Antibody design against a gamma-butyrobetaine hydroxylase-like domain

The target is a gamma-butyrobetaine hydroxylase-like domain-containing protein from Ferrovibrio sp., possibly just one domain of it.

Target sequence: MLLAMAAAAVQPDFSGADAPDEIILGDDGRRLELRFPDDAGLAVDADTLRAACRCAWCTKAKVEGAFPGGFSGLRITQIRPIGTYAVNLHFSDGHDRGVFPWSYLRQIAAPGG

Starting antibody Fv: VH: EVQLVESGGGLVQPGGSLRLSCAASGFDVDDYYIHWVRQAPGKGLEWVGWILASFDDTDYADSVKGRFTISADTSKNTAYLQMNSLRAEDTAVYYCAREFQGFDYWGQGTLVTVSS VL: DIQMTQSPSSLSASVGDRVTITCRASQDIKSWLAWYQQKPGKAPKLLIYSASSLQSGVPSRFSGSGSGTDFTLTISSLQPEDFATYYCQQTYSMPLTFGQGTKVEIK

Modelled complex:
Amino acid sequence: MLLAMAAAAVQPDFSGADAPDEIILGDDGRRLELRFPDDAGLAVDADTLRAACRCAWCTKAKVEGAFPGGFSGLRITQIRPIGTYAVNLHFSDGHDRGVFPWSYLRQIAAPGG
Amino acid sequence: EVQLVESGGGLVQPGGSLRLSCAASGFDVDDYYIHWVRQAPGKGLEWVGWILASFDDTDYADSVKGRFTISADTSKNTAYLQMNSLRAEDTAVYYCAREFQGFDYWGQGTLVTVSS
Amino acid sequence: DIQMTQSPSSLSASVGDRVTITCRASQDIKSWLAWYQQKPGKAPKLLIYSASSLQSGVPSRFSGSGSGTDFTLTISSLQPEDFATYYCQQTYSMPLTFGQGTKVEIK
Repeated sequence: MLLAMAAAAVQPDFSGADAPDEIILGDDGRRLELRFPDDAGLAVDADTLRAACRCAWCTKAKVEGAFPGGFSGLRITQIRPIGTYAVNLHFSDGHDRGVFPWSYLRQIAAPGG
Repeated sequence: EVQLVESGGGLVQPGGSLRLSCAASGFDVDDYYIHWVRQAPGKGLEWVGWILASFDDTDYADSVKGRFTISADTSKNTAYLQMNSLRAEDTAVYYCAREFQGFDYWGQGTLVTVSS
Repeated sequence: DIQMTQSPSSLSASVGDRVTITCRASQDIKSWLAWYQQKPGKAPKLLIYSASSLQSGVPSRFSGSGSGTDFTLTISSLQPEDFATYYCQQTYSMPLTFGQGTKVEIK
């Protein structure tokens, strides 16, 4: 089980309404690349995704002012599908609790601007 | 040890309201989709709806939209199903279940009977 | 909505028999299918997810196969504790839907 990554293999066929056509783990796990049906290519680095985690532990840390100021050099070590509507991401720092709905991943990847 | 426990079931008249609780232990309810599934006596399983509490994100089956509301209280590690405008066809055992890959843990169920 | 149709509705079998239950989806659901076992008065128990992946703690006599619209749950050698009702569930799109169930009885 190791997992260089299941996803290093592109998850081949998410077909839920909001799901990307492709998920690619690039740059040796440092970048998550998504392609949605509207043909937009989106990419988010692992450090940004880790900072955006909303699991119970991260939420508590943010509320209490104890969340780290930044992350550096992280890799995504595993992508685990949750239905057709989200993924769970595991990071090289051992953090493995985050759930990332597709709409949230699009929000993180598209900085508004 | 992962566990879910439903409570709050009982007898209620048509048009009435009832709130079910799904208390989780061994995991944080915010970190998973929590589903409600019901089973009418002698019948099969029917999906009711879900919540992802960390995003306040919910969805519902058409048969219950507008009448049922799913919520969560993360400080109590508990999900809720608020049922309003109850009908006889809502009579069922109501389960909550955690989704990871499949619905891997279920509560024991709580019976709701809607009858005059 | 995606309709899930199980066959048969019930069956009788003896300990040691090979049992096959089928589930057909009304449209292509790829491999997004789960199987559950339910005993009277108990909650369902997950057996198989993603069509063929065996849940941790489930005996290896259970297996799942299929993709697209046609799926099969197989019990290679039926044991006394396997007499139960089995449900398939599609997890491809909302609303999530279950088959009507297959009751496996002792004969």

The site spans helices, strands and loops, including Phe14, Arg54 to Ala56, Arg80 to Tyr85, and Arg97. Antibody residues are marked HC (heavy chain) or LC (light chain), and unmarked residues are the target's. Numbering is sequential along each chain. All structures and binding outcomes here are computed, not measured. Each trial is compared with the working design, the best so far, which stays unchanged unless replacements are carried forward.

Q: HC Asp31, in CDR-H1, touches Cys55, hydrogen-bonds to the Ala56 backbone and forms a salt bridge with Arg97. What does HC Asp31 to Tyr do?

A: Predicted affinity falls sharply. The model cannot place the antibody reliably, perhaps because the ring is too bulky here.

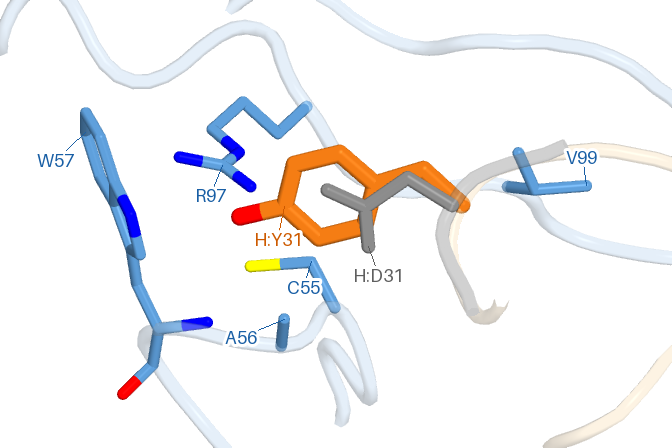
HC Asp31 (gray) to Tyr (orange), overlaid on the earlier pose, with the target's Cys55, Ala56 and Arg97 (blue). Dashes in these pictures mark polar contacts in a single prediction; a bond that most other predictions lack is treated as absent in the text.

Q: HC Gln101, in CDR-H3, rests against Arg80. How does HC Gln101 to Trp fare?

A: Predicted affinity is about the same. Tryptophan also reaches Pro81, apparently to little benefit.

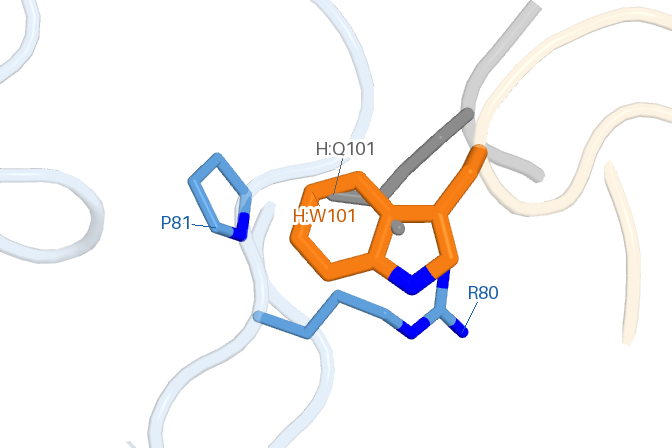
HC Gln101 to Trp, with Arg80 and Pro81.

Q: What about HC Asp31 to Ile, HC Tyr33 to Pro, LC Trp32 to Met and LC Tyr92 to Met? The aspartate pairs with Arg97, and the rings respectively touch Ile82 and Tyr85, Phe14 and Thr84, and Ser15 and Thr84.

A: This is expected to be a stronger binder, and all four are carried forward. The pose shifts: HC Ile31 lies against Asn88, Arg97 and Val99, while HC Asp30 takes over the bonds to Ala56 and Arg97. HC Pro33 keeps Ile82 and Tyr85, both methionines meet Gly16, and LC Met92 bonds to it backbone to backbone. Gaining nonpolar contact while preserving the salt bridge may help, but no single replacement can be credited.

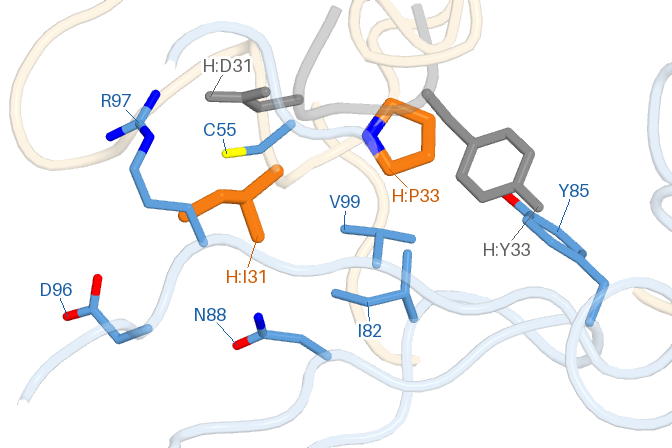
HC Asp31 to Ile and HC Tyr33 to Pro, with Ile82, Tyr85, Arg97 and Val99.

Q: Can the design take HC Tyr32 to Thr, HC Ser54 to Phe, HC Phe55 to Leu and LC Ser93 to Gly? The originals respectively hydrogen-bond to Arg80, graze Cys55, nestle by Pro101 and Tyr104, and hydrogen-bond to Ser15.

A: The predicted effect is strongly negative. No dependable pose emerges, so the cause is uncertain, though the hydrogen-bonding side chains are gone.

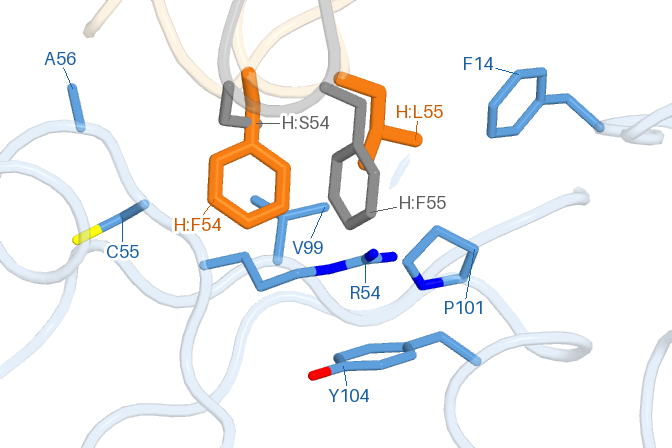
HC Phe55 to Leu and HC Ser54 to Phe, with Arg54, Cys55, Pro101 and Tyr104.

Q: What follows from HC Ile31 to Asp, HC Gln101 to Asn, LC Thr91 to Leu and LC Met92 to Tyr? The outgoing residues touch Val99, Pro81, Thr84 and Gly16, respectively.

A: The set is predicted to be very damaging. Its placement is too uncertain for contacts to explain why.

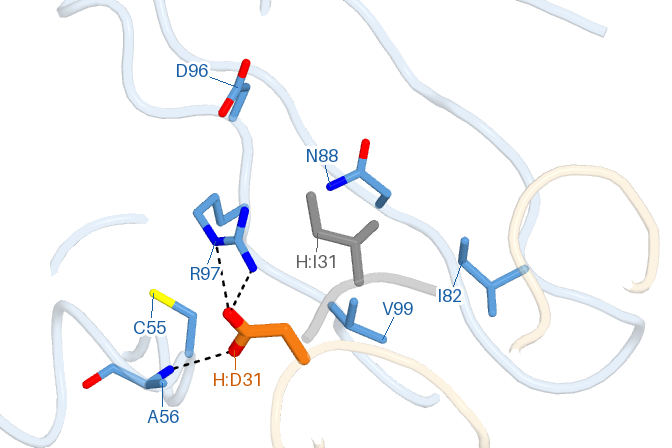
HC Ile31 to Asp, with Asn88, Arg97 and Val99.

Q: How about HC Asp28 to Ser, HC Glu99 to Thr, HC Phe100 to Leu and LC Thr91 to Ser? In order, these pair with Arg97, hydrogen-bond to Tyr85, cover Arg80 and Pro81, and bond through the backbone to Thr84.

A: Predicted affinity drops steeply. The salt bridge becomes a hydrogen bond, HC Thr99 only brushes Tyr85, and HC Leu100 loses Arg80 and Pro81. The smaller side chains probably cannot reach far enough.

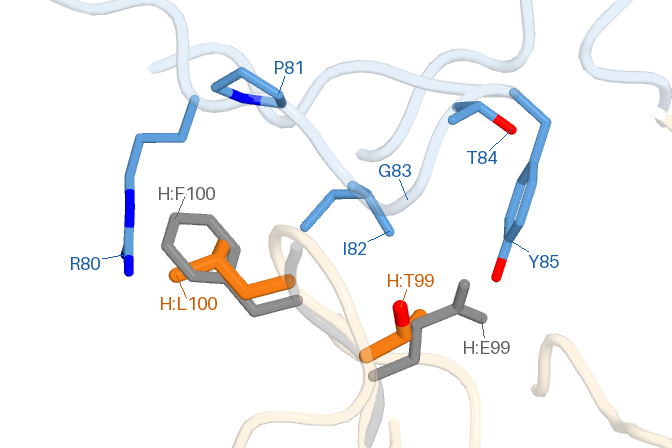
HC Phe100 to Leu and HC Glu99 to Thr, with Arg80, Pro81 and Tyr85.

Q: What comes of HC Ile31 to Asp, HC Pro33 to Phe, LC Met92 to Tyr and LC Met94 to Ser? Their present partners include Val99, Ile82, Gly16 and Tyr85, respectively.

A: A much weaker binder is expected. HC Asp31 regains Arg97, but LC Ser94 and HC Trp50 lose Tyr85. Uncovering that ring may contribute.

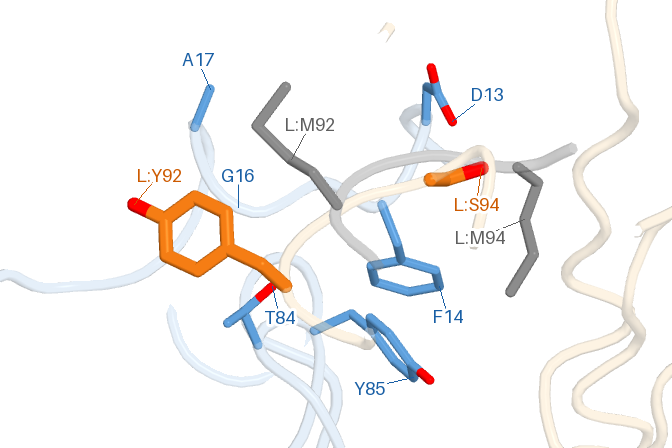
LC Met92 to Tyr and LC Met94 to Ser, with Gly16, Thr84 and Tyr85.

Q: HC Asp30 touches Cys55, hydrogen-bonds to the Ala56 backbone and pairs with Arg97. What happens with HC Asp30 to Tyr?

A: Predicted affinity falls. Tyrosine keeps the hydrogen bond and reaches Trp57, but forms no salt bridge. Charge seems to matter more here than extra surface.

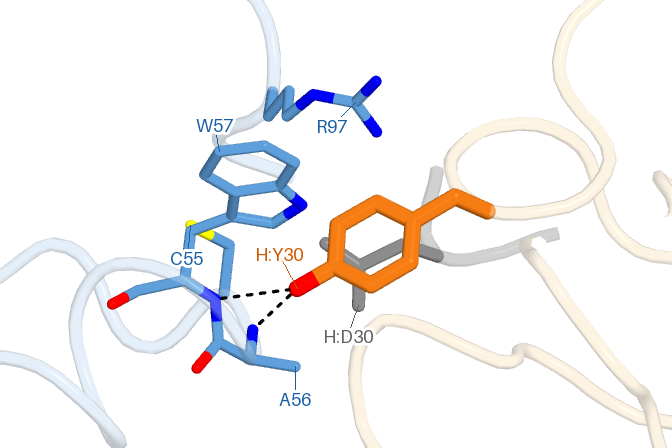
HC Asp30 to Tyr, with Cys55, Ala56, Trp57 and Arg97.

Q: What do HC Ile31 to Asp, HC Pro33 to Tyr, LC Met32 to Phe and LC Met92 to Tyr do? The current residues meet Val99, Tyr85, Thr84 and Gly16, respectively.

A: The predicted effect is negative. The pose shifts, and HC Asp31 reclaims Ala56 and Arg97 from HC Asp30. This near return to the start probably forfeits the newer arrangement's advantage.

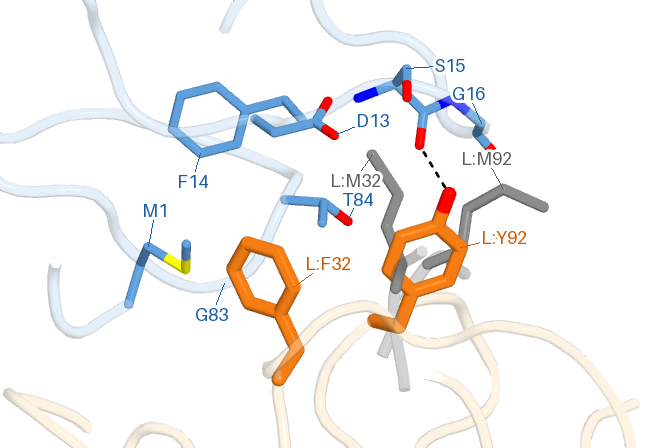
LC Met92 to Tyr and LC Met32 to Phe, with Phe14, Gly16 and Thr84.

Q: HC Asp57, in CDR-H2, lies against Phe14. What does HC Asp57 to Val bring?

A: It is predicted to be advantageous and is carried forward. Valine touches the same ring, which likely prefers a nonpolar neighbor to a carboxylate that must shed water.

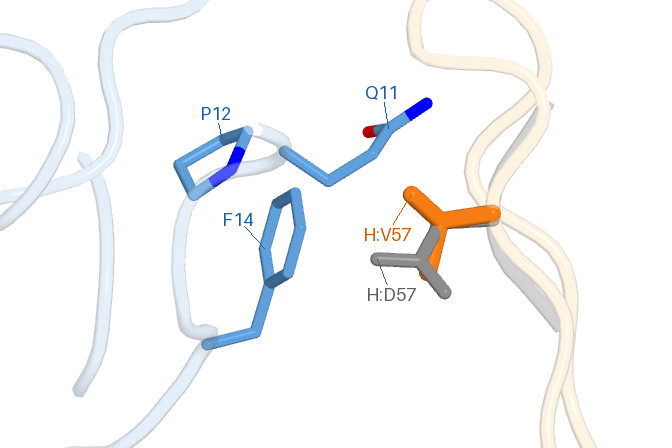
HC Asp57 to Val, with Gln11, Pro12 and Phe14.

Q: How do HC Asp30 to Glu, HC Ile31 to Val, HC Val57 to Leu and LC Thr91 to Arg fare? The originals contact Arg97, Val99, Phe14 and Thr84, respectively.

A: Predicted affinity falls a long way. The salt bridge survives, but HC Val31 and HC Phe55 lose Val99, and LC Ser93 loses Ser15. The long, charged arginine may fit poorly, though it is not tested alone.

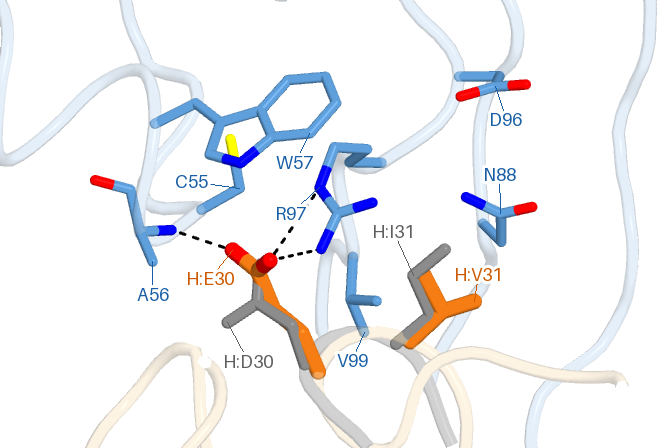
HC Asp30 to Glu and HC Ile31 to Val, with Ala56, Arg97 and Val99.

Q: HC Phe55 sits among Pro12, Phe14, Arg54, Val99, Pro101 and Tyr104. What about HC Phe55 to Leu alone?

A: The variant is expected to be a weaker binder. Leucine loses Pro12, Val99 and Tyr104, and HC Asp30 lets go of Cys55 and Ala56. Leucine probably underfills this largely nonpolar pocket.

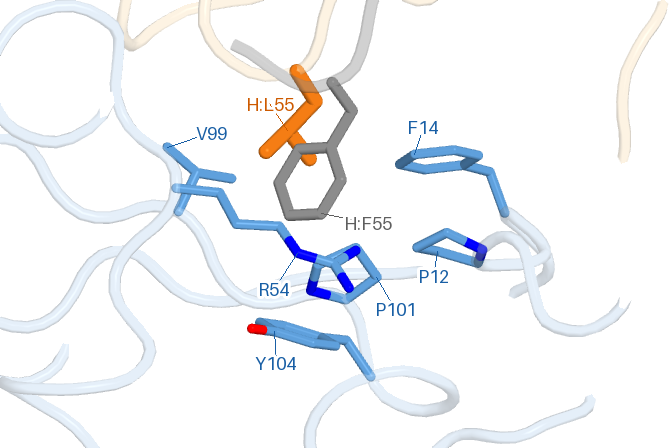
HC Phe55 to Leu, with Pro12, Val99, Pro101 and Tyr104.

Q: And HC Phe55 to Trp, among those same neighbors?

A: It is predicted to be tolerated, without gain. Tryptophan keeps most contacts and hydrogen-bonds to the Val99 backbone, suggesting that either aromatic ring fills the space.

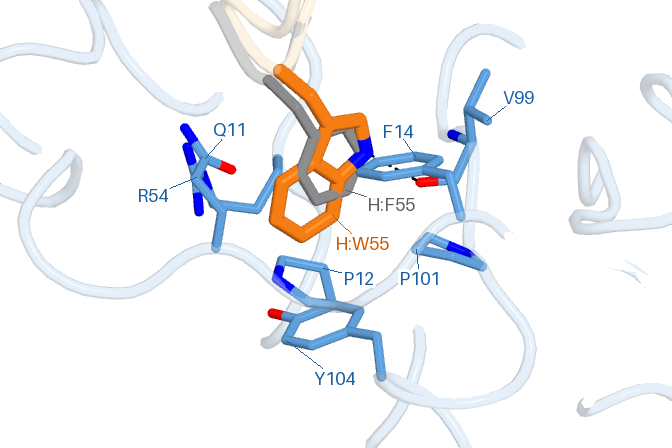
HC Phe55 to Trp, with Arg54, Val99, Pro101 and Tyr104.

Q: What if CDR-H1 takes HC Asp28 to Gln, HC Ile31 to Tyr, HC Tyr32 to Met and HC Pro33 to Trp? These now engage Arg97, Val99, Arg80 and Tyr85, respectively.

A: The predicted effect is heavily negative. HC Trp33 reaches Phe14, but the HC Asp28 salt bridge and the Arg80 hydrogen bond vanish. Those losses, or crowding by the new rings, could be responsible.

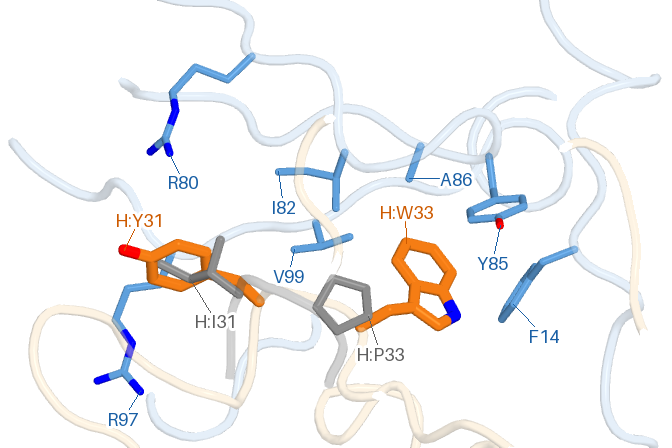
HC Ile31 to Tyr and HC Pro33 to Trp, with Phe14, Tyr85 and Arg97.

Q: LC Met32, in CDR-L1, touches Gly16 and Thr84. How does LC Met32 to Glu do?

A: It is predicted to be severely damaging. Glutamate keeps only Thr84, and LC Ser93 loses Ser15. A charge with no positive partner is probably costly here.

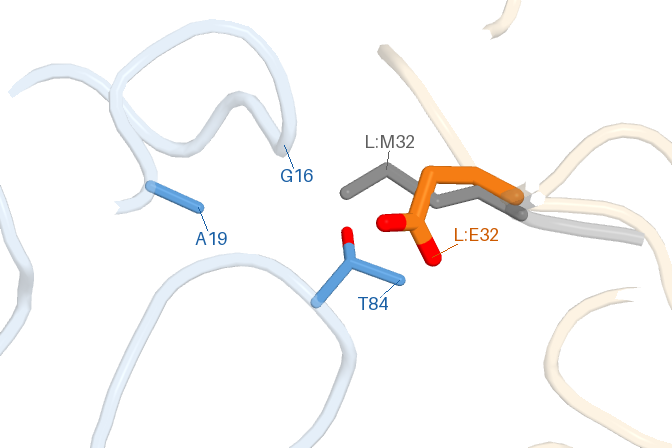
LC Met32 to Glu, with Gly16, Ala19 and Thr84.

Q: What results from HC Leu52 to Ile, HC Phe55 to Trp, HC Glu99 to Tyr and LC Met92 to Thr? The first two touch Phe14, and the others bond to Tyr85 and Gly16, respectively.

A: Predicted affinity plunges, and the pose is unresolved. Tryptophan was tolerated alone, so the other replacements or their combination are the likelier cause.

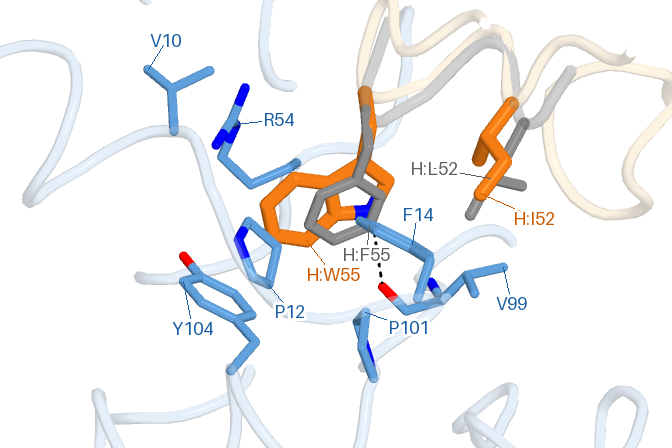
HC Phe55 to Trp and HC Leu52 to Ile, with Phe14, Pro101 and Tyr104.

Q: What about HC Val57 to Leu, HC Glu99 to Asp, HC Gln101 to Leu and LC Met92 to Tyr? The originals contact Phe14, Tyr85, Pro81 and Gly16, respectively.

A: This is expected to be a far weaker binder. Those contacts persist, although HC Asp99 loses Gly83, HC Phe55 loses Val99 and LC Ser93 loses Ser15. The contacts do not clearly explain so large a drop.

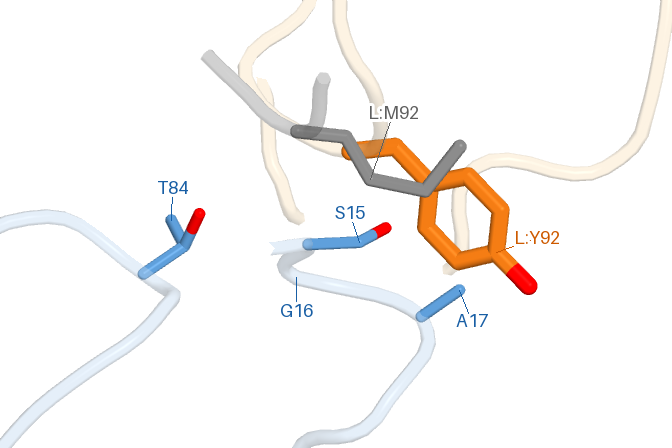
LC Met92 to Tyr, with Ser15, Gly16, Ala17 and Thr84.

Q: HC Val57 leans on Phe14. What does HC Val57 to Phe do?

A: Predicted affinity holds about level. The ring adds Gln11 while HC Phe55 loses Val99. Nonpolar character seems more important here than size.

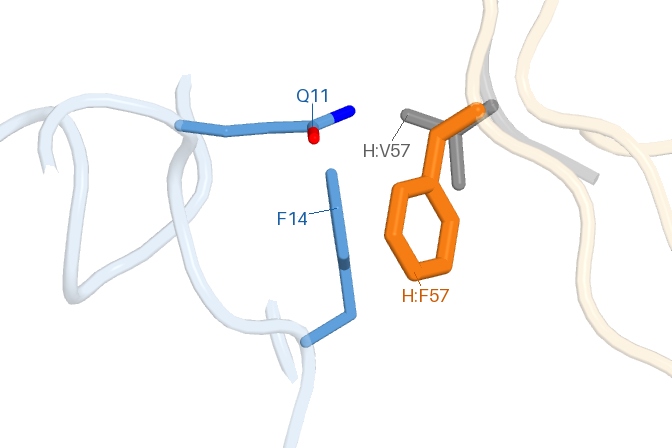
HC Val57 to Phe, with Gln11 and Phe14.

The best design carries HC Ile31, HC Pro33, HC Val57, LC Met32 and LC Met92. It has a confidently modelled interface and is expected to bind far more strongly than the start.

Final design: VH: EVQLVESGGGLVQPGGSLRLSCAASGFDVDIYPIHWVRQAPGKGLEWVGWILASFDVTDYADSVKGRFTISADTSKNTAYLQMNSLRAEDTAVYYCAREFQGFDYWGQGTLVTVSS VL: DIQMTQSPSSLSASVGDRVTITCRASQDIKSMLAWYQQKPGKAPKLLIYSASSLQSGVPSRFSGSGSGTDFTLTISSLQPEDFATYYCQQTMSMPLTFGQGTKVEIK

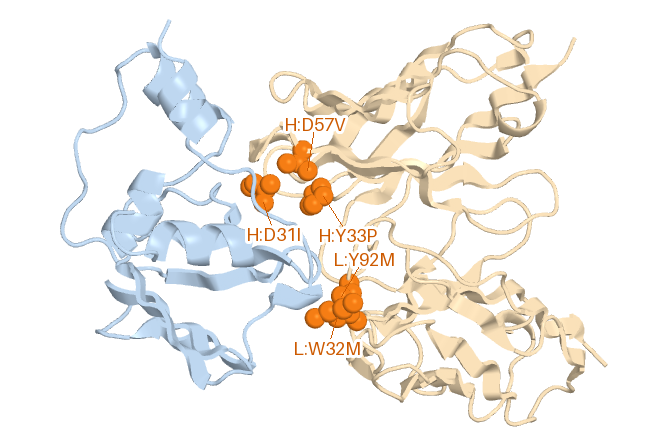
The final complex, target pale blue and antibody pale orange, with side chains that differ from the start as orange spheres.

The predictions favor an aromatic ring at HC 55 by Pro101 and Tyr104, a nonpolar side chain at HC 57 against Phe14, and an acid at HC 30 paired with Arg97. They favor HC Ile31, HC Pro33, LC Met32 and LC Met92 as a set. HC Asp28, HC Tyr32, HC Glu99, HC Phe100 and LC Met94 seem worth keeping for their hold on Arg97, Arg80 and Tyr85, though they were changed only in groups. The predictions argue against tyrosine at HC 30 or HC 31, leucine at HC 55, and acids at HC 57 or LC 32.